The target was the NPCBM-associated NEW3 domain of alpha-galactosidase from Pyrobaculum.

Target sequence: MIANAQVATPSMQQSSFNVGVSYSPPYIYPGSIVQLYITVISIQPVPNLYIDINSSFKVLTGSTIQIKQISPGTPATFTAVIQVPLDARPGYYTIKVVTYTLMYSAESSINVEVLPFDFSSFVVARPMAYLPGQPVQLPVLVFNPTAGYIRARVAINGSAVSQNLNSSFPCDTLSPPRSNSTCFSKLHDT

Starting minibinder sequence: DSYEESNGSIEVILESEKGKKLKLVGEIIINRELTPEGIIDINVDISKLKYSKEDAKKFLKSL

Modelled complex:
Amino acid sequence: MIANAQVATPSMQQSSFNVGVSYSPPYIYPGSIVQLYITVISIQPVPNLYIDINSSFKVLTGSTIQIKQISPGTPATFTAVIQVPLDARPGYYTIKVVTYTLMYSAESSINVEVLPFDFSSFVVARPMAYLPGQPVQLPVLVFNPTAGYIRARVAINGSAVSQNLNSSFPCDTLSPPRSNSTCFSKLHDT
Amino acid sequence: DSYEESNGSIEVILESEKGKKLKLVGEIIINRELTPEGIIDINVDISKLKYSKEDAKKFLKSL
Repeated sequence: MIANAQVATPSMQQSSFNVGVSYSPPYIYPGSIVQLYITVISIQPVPNLYIDINSSFKVLTGSTIQIKQISPGTPATFTAVIQVPLDARPGYYTIKVVTYTLMYSAESSINVEVLPFDFSSFVVARPMAYLPGQPVQLPVLVFNPTAGYIRARVAINGSAVSQNLNSSFPCDTLSPPRSNSTCFSKLHDT
Repeated sequence: DSYEESNGSIEVILESEKGKKLKLVGEIIINRELTPEGIIDINVDISKLKYSKEDAKKFLKSL
């Protein structure tokens, strides 16, 4: 897994504060909502800190964050929210986080890999065993990596499986965001 | 012991909360093996599902 955090190198010889950046969720697709976590730690109190987010993605919240003071010795975490464009091409995108005071600045860069949506990977059938003559219901896993609810209906037809579509598909399930669901598709077997 | 390989088709209809649908279609290969104990083991391979990229864009906007 690609690391979700990078440590910023201060622009000064002796750092007055250190900055780490990470993000969630770990798998990013076109349209994803991404939370940035900016962690600042300093040995000294740091007054009047500013954090600017520079990204080609739309910054929903936290494009500039103003902090009155960072307490010494304890990590302080701040958040920003960005959205990957729905039409983003797959690939790596750089997000720059500039953290600064009047006297010091630090720049951190992270790379976010935007994966292609591959709806073909949403459905997986599991192996099973049964006794001859028993009804066979094939377990089908439905993976929903998106931020929305998806209802999935799965039908299997053919020479080895005889199954008519009806008003309720044999596998009919609602997948909550970023979750998986299982349903069963009936197989007609000999 | 016996072994049988069969082909079928698979159709997946995804529906968003806003009612947009995306249809995916593909092939499924079902392998059956009858064991000496009288149990039938089923293994399944699903081909890469095909779908309209234009429909997928509309579906993504509805999520």

All structures and binding effects described here were computed, and none was measured.

The first variant carried S6I, in the binder's first strand, and predicted affinity was essentially unchanged. Ser6 had only grazed the target's Ala160, whereas isoleucine lay against Gly158, Ala160 and Leu165. The added nonpolar contact, largely with a target loop, apparently counted for little, and the starting sequence remained the best design so far.

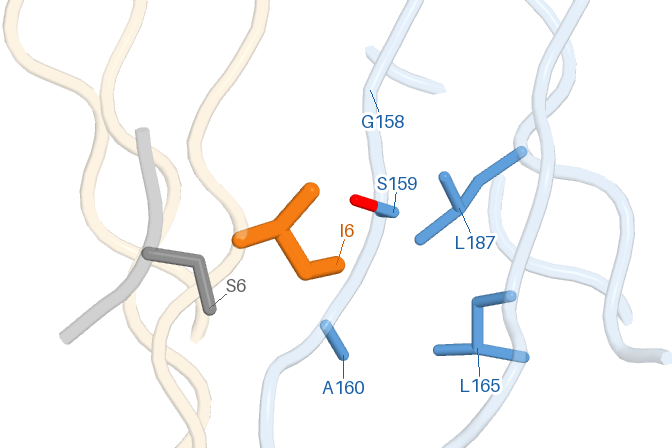
The S6I mutation near target Gly158, Ala160 and Leu165, with the old side chain in gray, the new one in orange and target residues in blue. Each close-up shows one of several predicted models, with close polar atoms joined by dashes; the text follows the consensus of the predictions, so the two can differ.

I13E, further along the same strand, scored about level with the starting design. Glutamate kept the backbone hydrogen bonding of Ile13 to the target's Arg153 and added a salt bridge to that residue. Elsewhere, binder Ile40 and Ile42 lost their packing against target Tyr130 and Met128, respectively. These losses may have offset the charge pair, and the mutation was not kept.

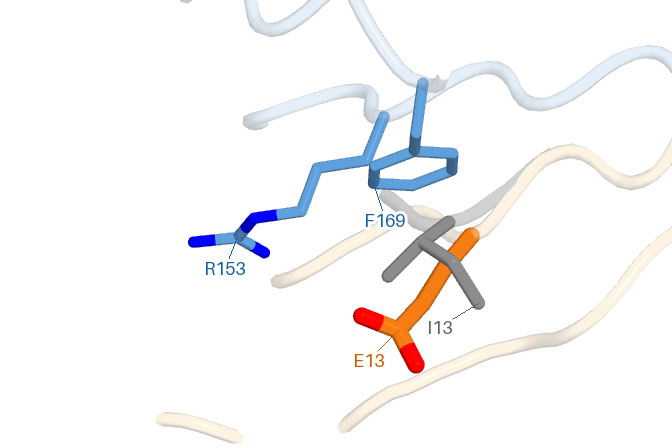
The I13E mutation with target Arg153 and Phe169.

With G8Y, also in the first strand, the model found binding neither more nor less likely. Glycine had made only glancing contact with target Asn157 and Gly158, while the tyrosine ring rested against both and against Ile156 and Leu187. In the binder's third strand, however, Ile42 lost its backbone pairing and packing with target Met128, and Val44 left target Ala125. The ring seemed to trade contact in one region for contact in another.

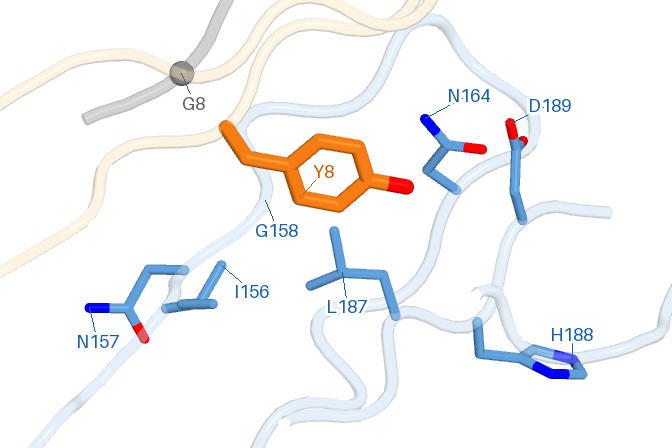
The G8Y mutation among target Ile156, Asn157, Gly158 and Leu187.

L60M, in the binder's helix, was predicted to leave the stability of the complex much as it was. Leu60 had lain against the target's Phe117 and Phe119. The longer, more flexible methionine retained both and also reached Leu86 and Thr146, while binder Leu49 shifted from target Ser120 to Val123. Either hydrophobic side chain appeared to suit this aromatic patch, and leucine stayed.

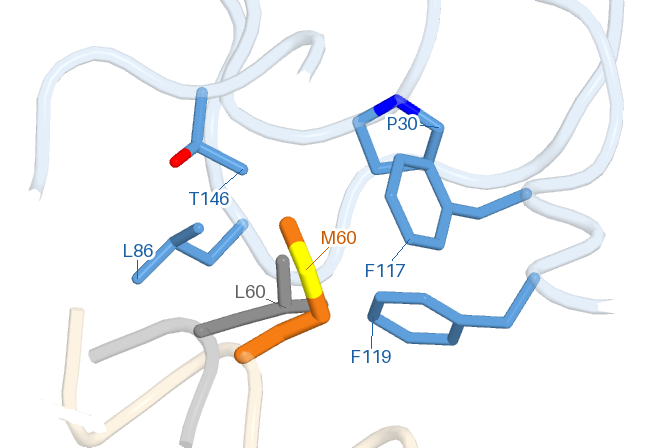
The L60M mutation beside target Leu86, Phe117, Phe119 and Thr146.

Another helix mutation, A56G, had no appreciable effect on predicted binding. Removing the methyl group left only slight contact with target Phe119. Nearby, binder Lys48 and Leu49 gained contact with target Ser120 and Val123, and binder Tyr51 formed a hydrogen bond to target Asp118. The third strand lost its backbone pairing with target Met128 and Tyr130, so the unchanged outcome may have reflected a balance of gains and losses.

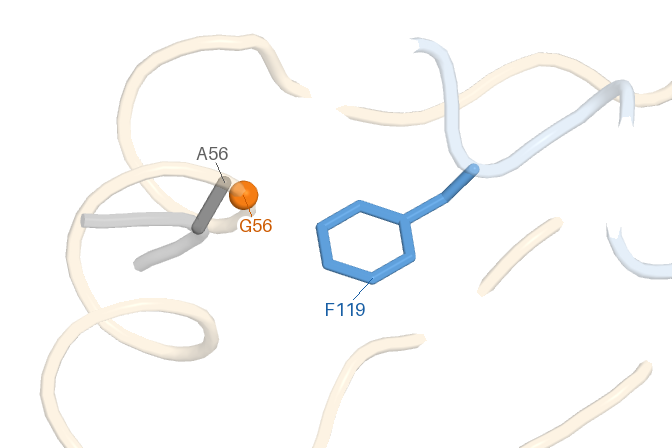
The A56G mutation next to target Phe119.

The V44I variant, altered in the third strand, was neither superior nor inferior by the score. Valine had contacted both Ala125 and Leu138 of the target, but the larger isoleucine kept only Leu138. Binder Ile42 also lost its hold on target Met128, and binder Tyr51 its hydrogen bond to the backbone of target Phe117. The extra methylene brought no evident benefit, and valine was retained.

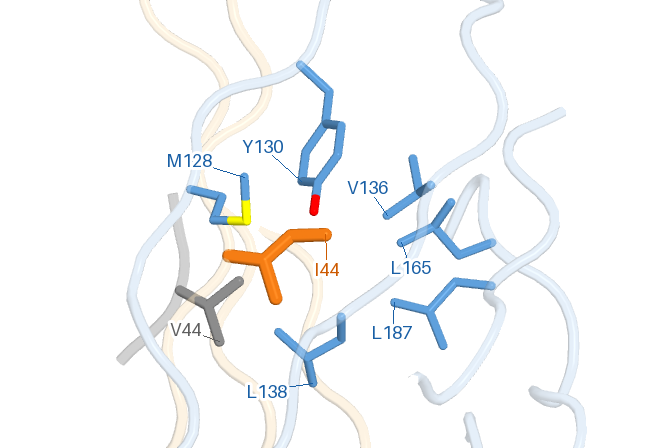
The V44I mutation near target Met128, Tyr130, Val136 and Leu138, with the old binder laid onto the new pose.

A56D was predicted to bind about as tightly as the starting design. Aspartate lay against target Phe119 as alanine had, although the binder lost the contact of Val44 with target Ala125 and the hydrogen bond from Tyr51 to target Phe117. A carboxylate is usually a poor partner for the face of an aromatic ring. Its tolerance here, like that of glycine, suggested that position 56 contributed little to the grip on Phe119.

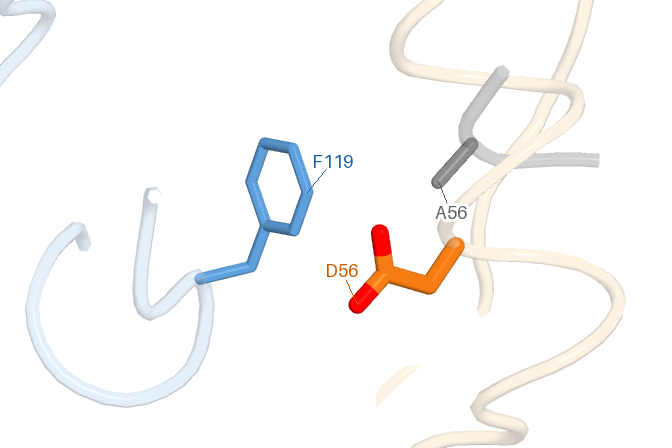
The A56D mutation next to target Phe119.

Predicted affinity held steady with S6T in the first strand. Where serine had merely brushed target Ala160, threonine fitted against Gly158, Ser159, Ala160 and Leu165. Isoleucine and threonine, both branched residues that favor strands, had thus each enlarged the contact without improving the outcome, which suggested that this site was peripheral.

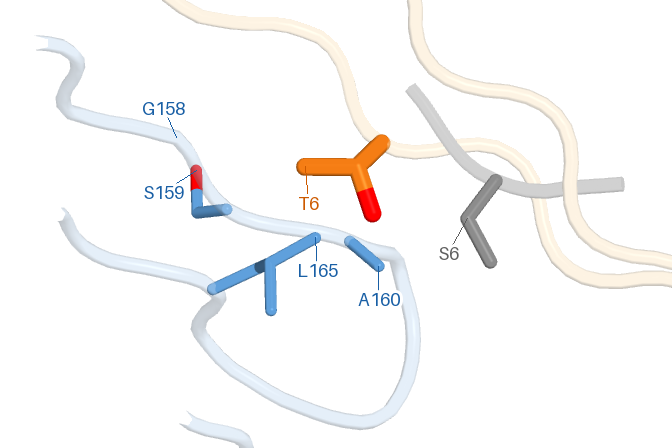
The S6T mutation with target Gly158, Ser159, Ala160 and Leu165.

G8S, in the same strand, made no clear difference to the modelled likelihood of binding. Like glycine, serine touched the target only lightly, in its case at Ile156, Asn157 and Val161. The third strand lost packing against target Ala125, Met128 and Tyr130. Both a small and a large side chain at position 8 had now coincided with a looser third strand and no net gain, and glycine remained.

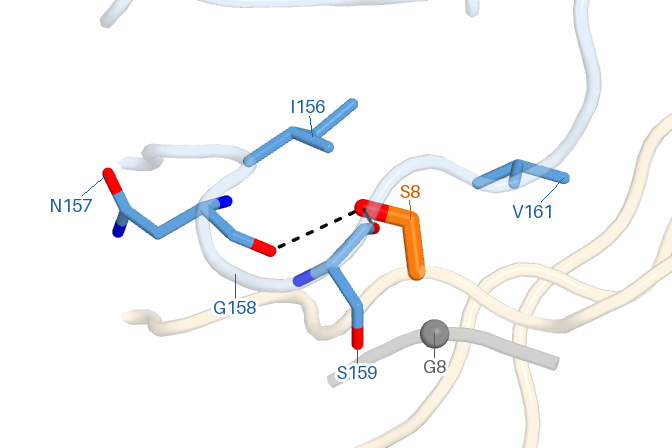
The G8S mutation near target Ile156, Asn157 and Val161.

The R32H mutation, in the second strand, was predicted neither to stabilize nor to destabilize the complex. Arginine had had no persistent target partner, and histidine only skimmed target Tyr130. Binder Lys48 and Leu49 gained contacts, while Ile42, Val44 and Tyr51 lost some. Similar shifts had accompanied unrelated mutations, so they may have reflected play in the modelled pose more than the chemistry of histidine.

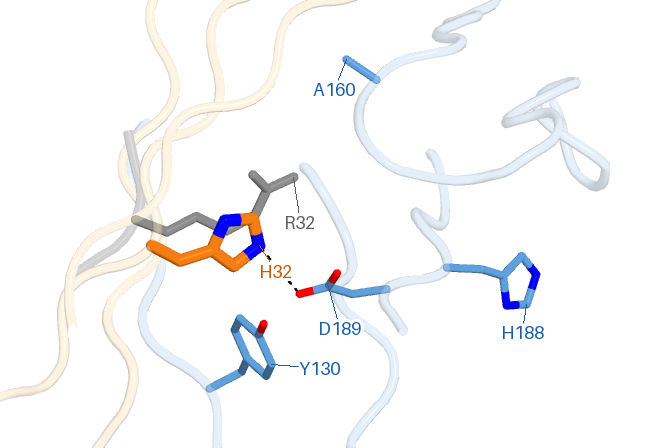
The R32H mutation near target Tyr130, His188 and Asp189.

Reversing a charge on the helix with K61E left the score about where it had been. Lysine had made marginal contact with target Leu86, and glutamate made no lasting contact with the target. The position appeared to lie outside the working interface, and the starting sequence was still the best design so far.

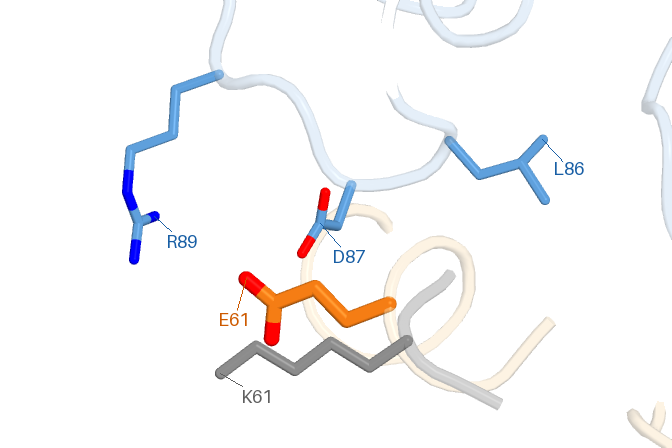
The K61E mutation near target Leu86, Asp87 and Arg89.

With E17Q, in the loop after the first strand, predicted affinity rose. Glutamate and glutamine both lay against the target's Tyr149, so the direct contact did not explain the gain, although a neutral amide may be easier than a carboxylate to shield from water beside an aromatic ring. Elsewhere, binder Leu24 reached target Phe122, binder Ile46 reached target Val124, and binder Leu49 formed a backbone hydrogen bond with target Ser120. The contact of Ile28 with target Ile156 and the hydrogen bond from Tyr51 to target Phe117 were lost. The E17Q variant became the best design so far.

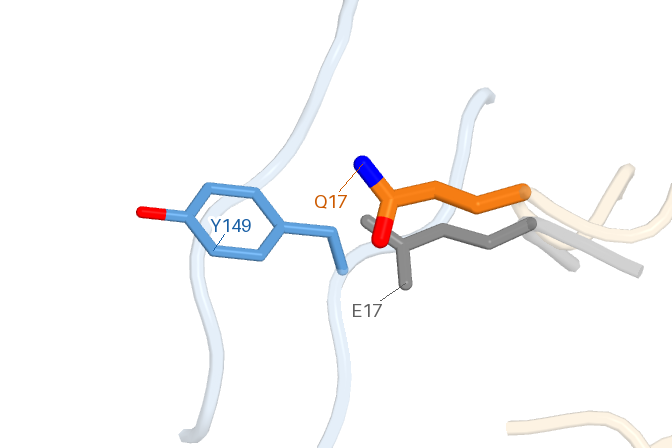
The E17Q mutation against target Tyr149.

Adding Y51W, in the loop before the helix, gave a variant predicted to bind more tightly than E17Q alone. Tyrosine had hydrogen bonded to the backbone of target Phe119 and rested against Phe119 and Ser120. Tryptophan gave up that bond and lay across Asp118 and Phe119, where its broader ring may have covered the target loop more effectively.

Binder Glu15 also gained a salt bridge with target Arg153, although binder Lys21 came close to the same positive charge. Binder Leu24 lost target Phe122, and Leu49 remained hydrogen bonded to target Ser120 in an altered arrangement. The benefit therefore could not be assigned to the ring contact alone. The best design so far now carried both E17Q and Y51W.

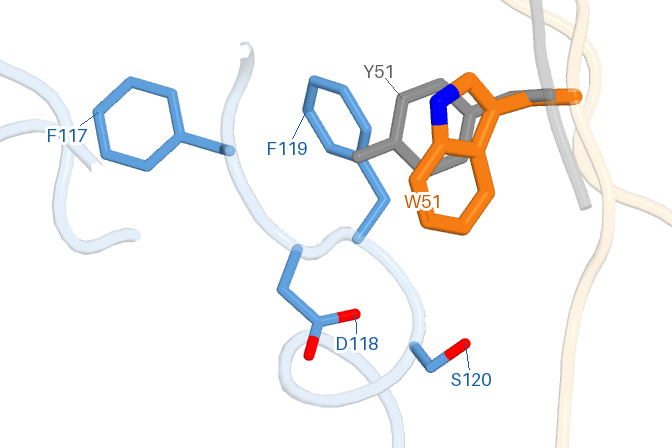
The Y51W mutation with target Phe117, Asp118, Phe119 and Ser120.

On this background, E15D in the first strand was predicted to destabilize the complex. Glu15 had combined backbone pairing to target Arg151 with the salt bridge to Arg153. Aspartate preserved the pairing but lost the salt bridge, presumably because its side chain, shorter by a methylene, could not place the charge close enough. Glutamate was kept.

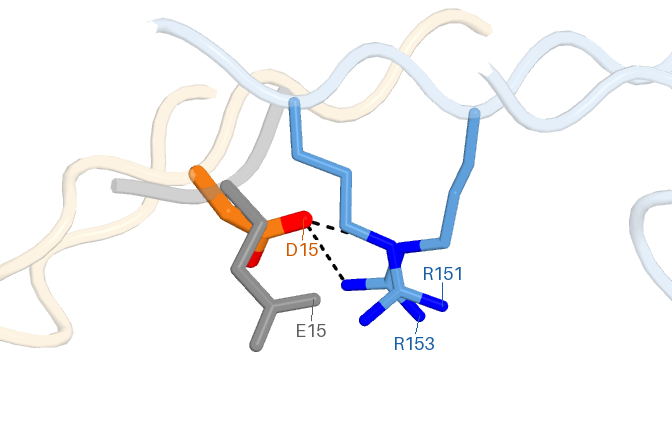
The E15D mutation with target Arg151 and Arg153.

E15N, at the same position, made the design far less likely to bind, by the model. The variant could not be placed reliably on the target, so no contacts could be compared with those of Glu15. Asparagine is as short as aspartate and also lacks its charge. The two outcomes together suggested that both reach and negative charge mattered beside target Arg151 and Arg153, and the mutation was discarded.

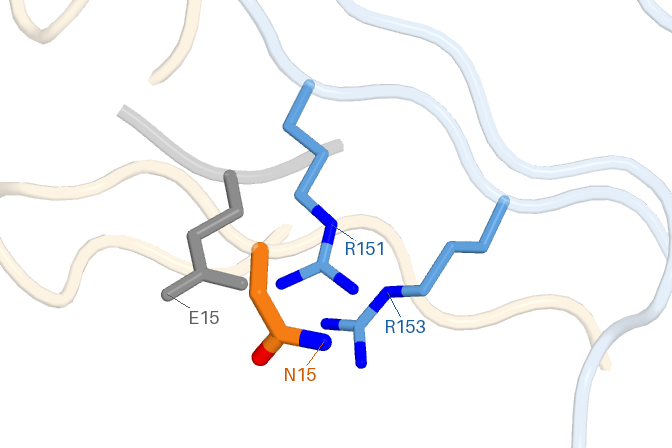
The E15N mutation near target Arg151 and Arg153, with the variant laid onto the earlier design's pose.

S9T, also in the first strand, was predicted to bind about as well as the best design so far. Threonine kept the backbone pairing that serine had made with target Asn157, while at a distance binder Leu60 lost contact with target Pro116. Since the pairing involved main-chain atoms, the added methyl group probably had little to contribute, and serine was retained.

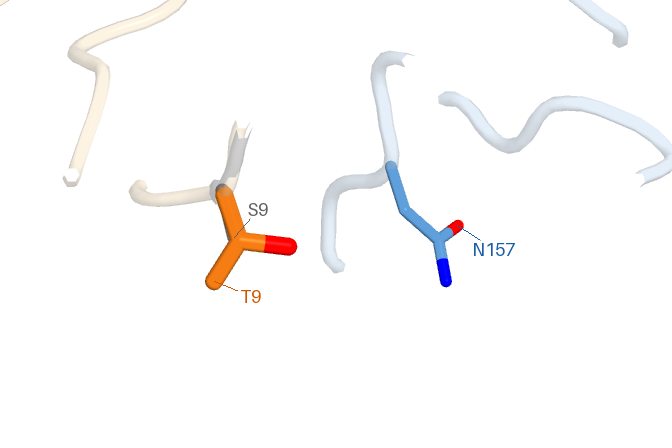
The S9T mutation beside target Asn157.

The best design overall carried E17Q and Y51W. It was far superior to the starting design by the score, and its interface was predicted with confidence.

Final sequence: DSYEESNGSIEVILESQKGKKLKLVGEIIINRELTPEGIIDINVDISKLKWSKEDAKKFLKSL

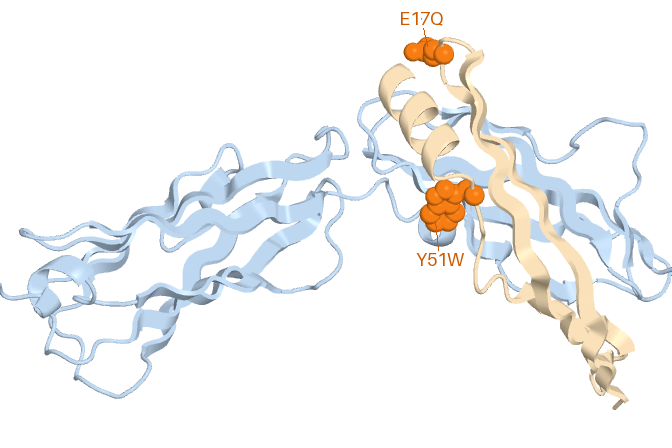
The whole final complex, with the target in pale blue, the binder in pale orange and the side chains changed by E17Q and Y51W as orange spheres.

Taken together, the predictions favored a binder that paired with the target's backbone in two places. Binder residues 7, 9, 11, 13 and 15 ran along the target from Ser159 to Arg151, and Ile40 and Ile42 paired with target Tyr130 and Met128. Hydrophobic side chains accompanied these strands, with Ile10 and Val12 against target Val154, Val44 against Ala125 and Leu138, and Ile46 against Val123 and Val124. Target Phe119 anchored a cluster of binder Leu14, Leu22, Leu24, Trp51, Phe59 and Leu60. Most of these positions were never varied, so their importance was inferred from the modelled structure.

The clearest side-chain preferences were for a long acidic residue at position 15, within reach of target Arg153, for neutral glutamine over glutamate at position 17, beside target Tyr149, and for tryptophan over tyrosine at position 51, against target Asp118 and Phe119. Position 60 accepted leucine or methionine. Added bulk at positions 6, 8, 9 and 44 earned no predicted benefit, nor did the mutations tried at 13, 32, 56 and 61. The change to avoid, according to the predictions, was shortening Glu15, especially when its charge was removed as well.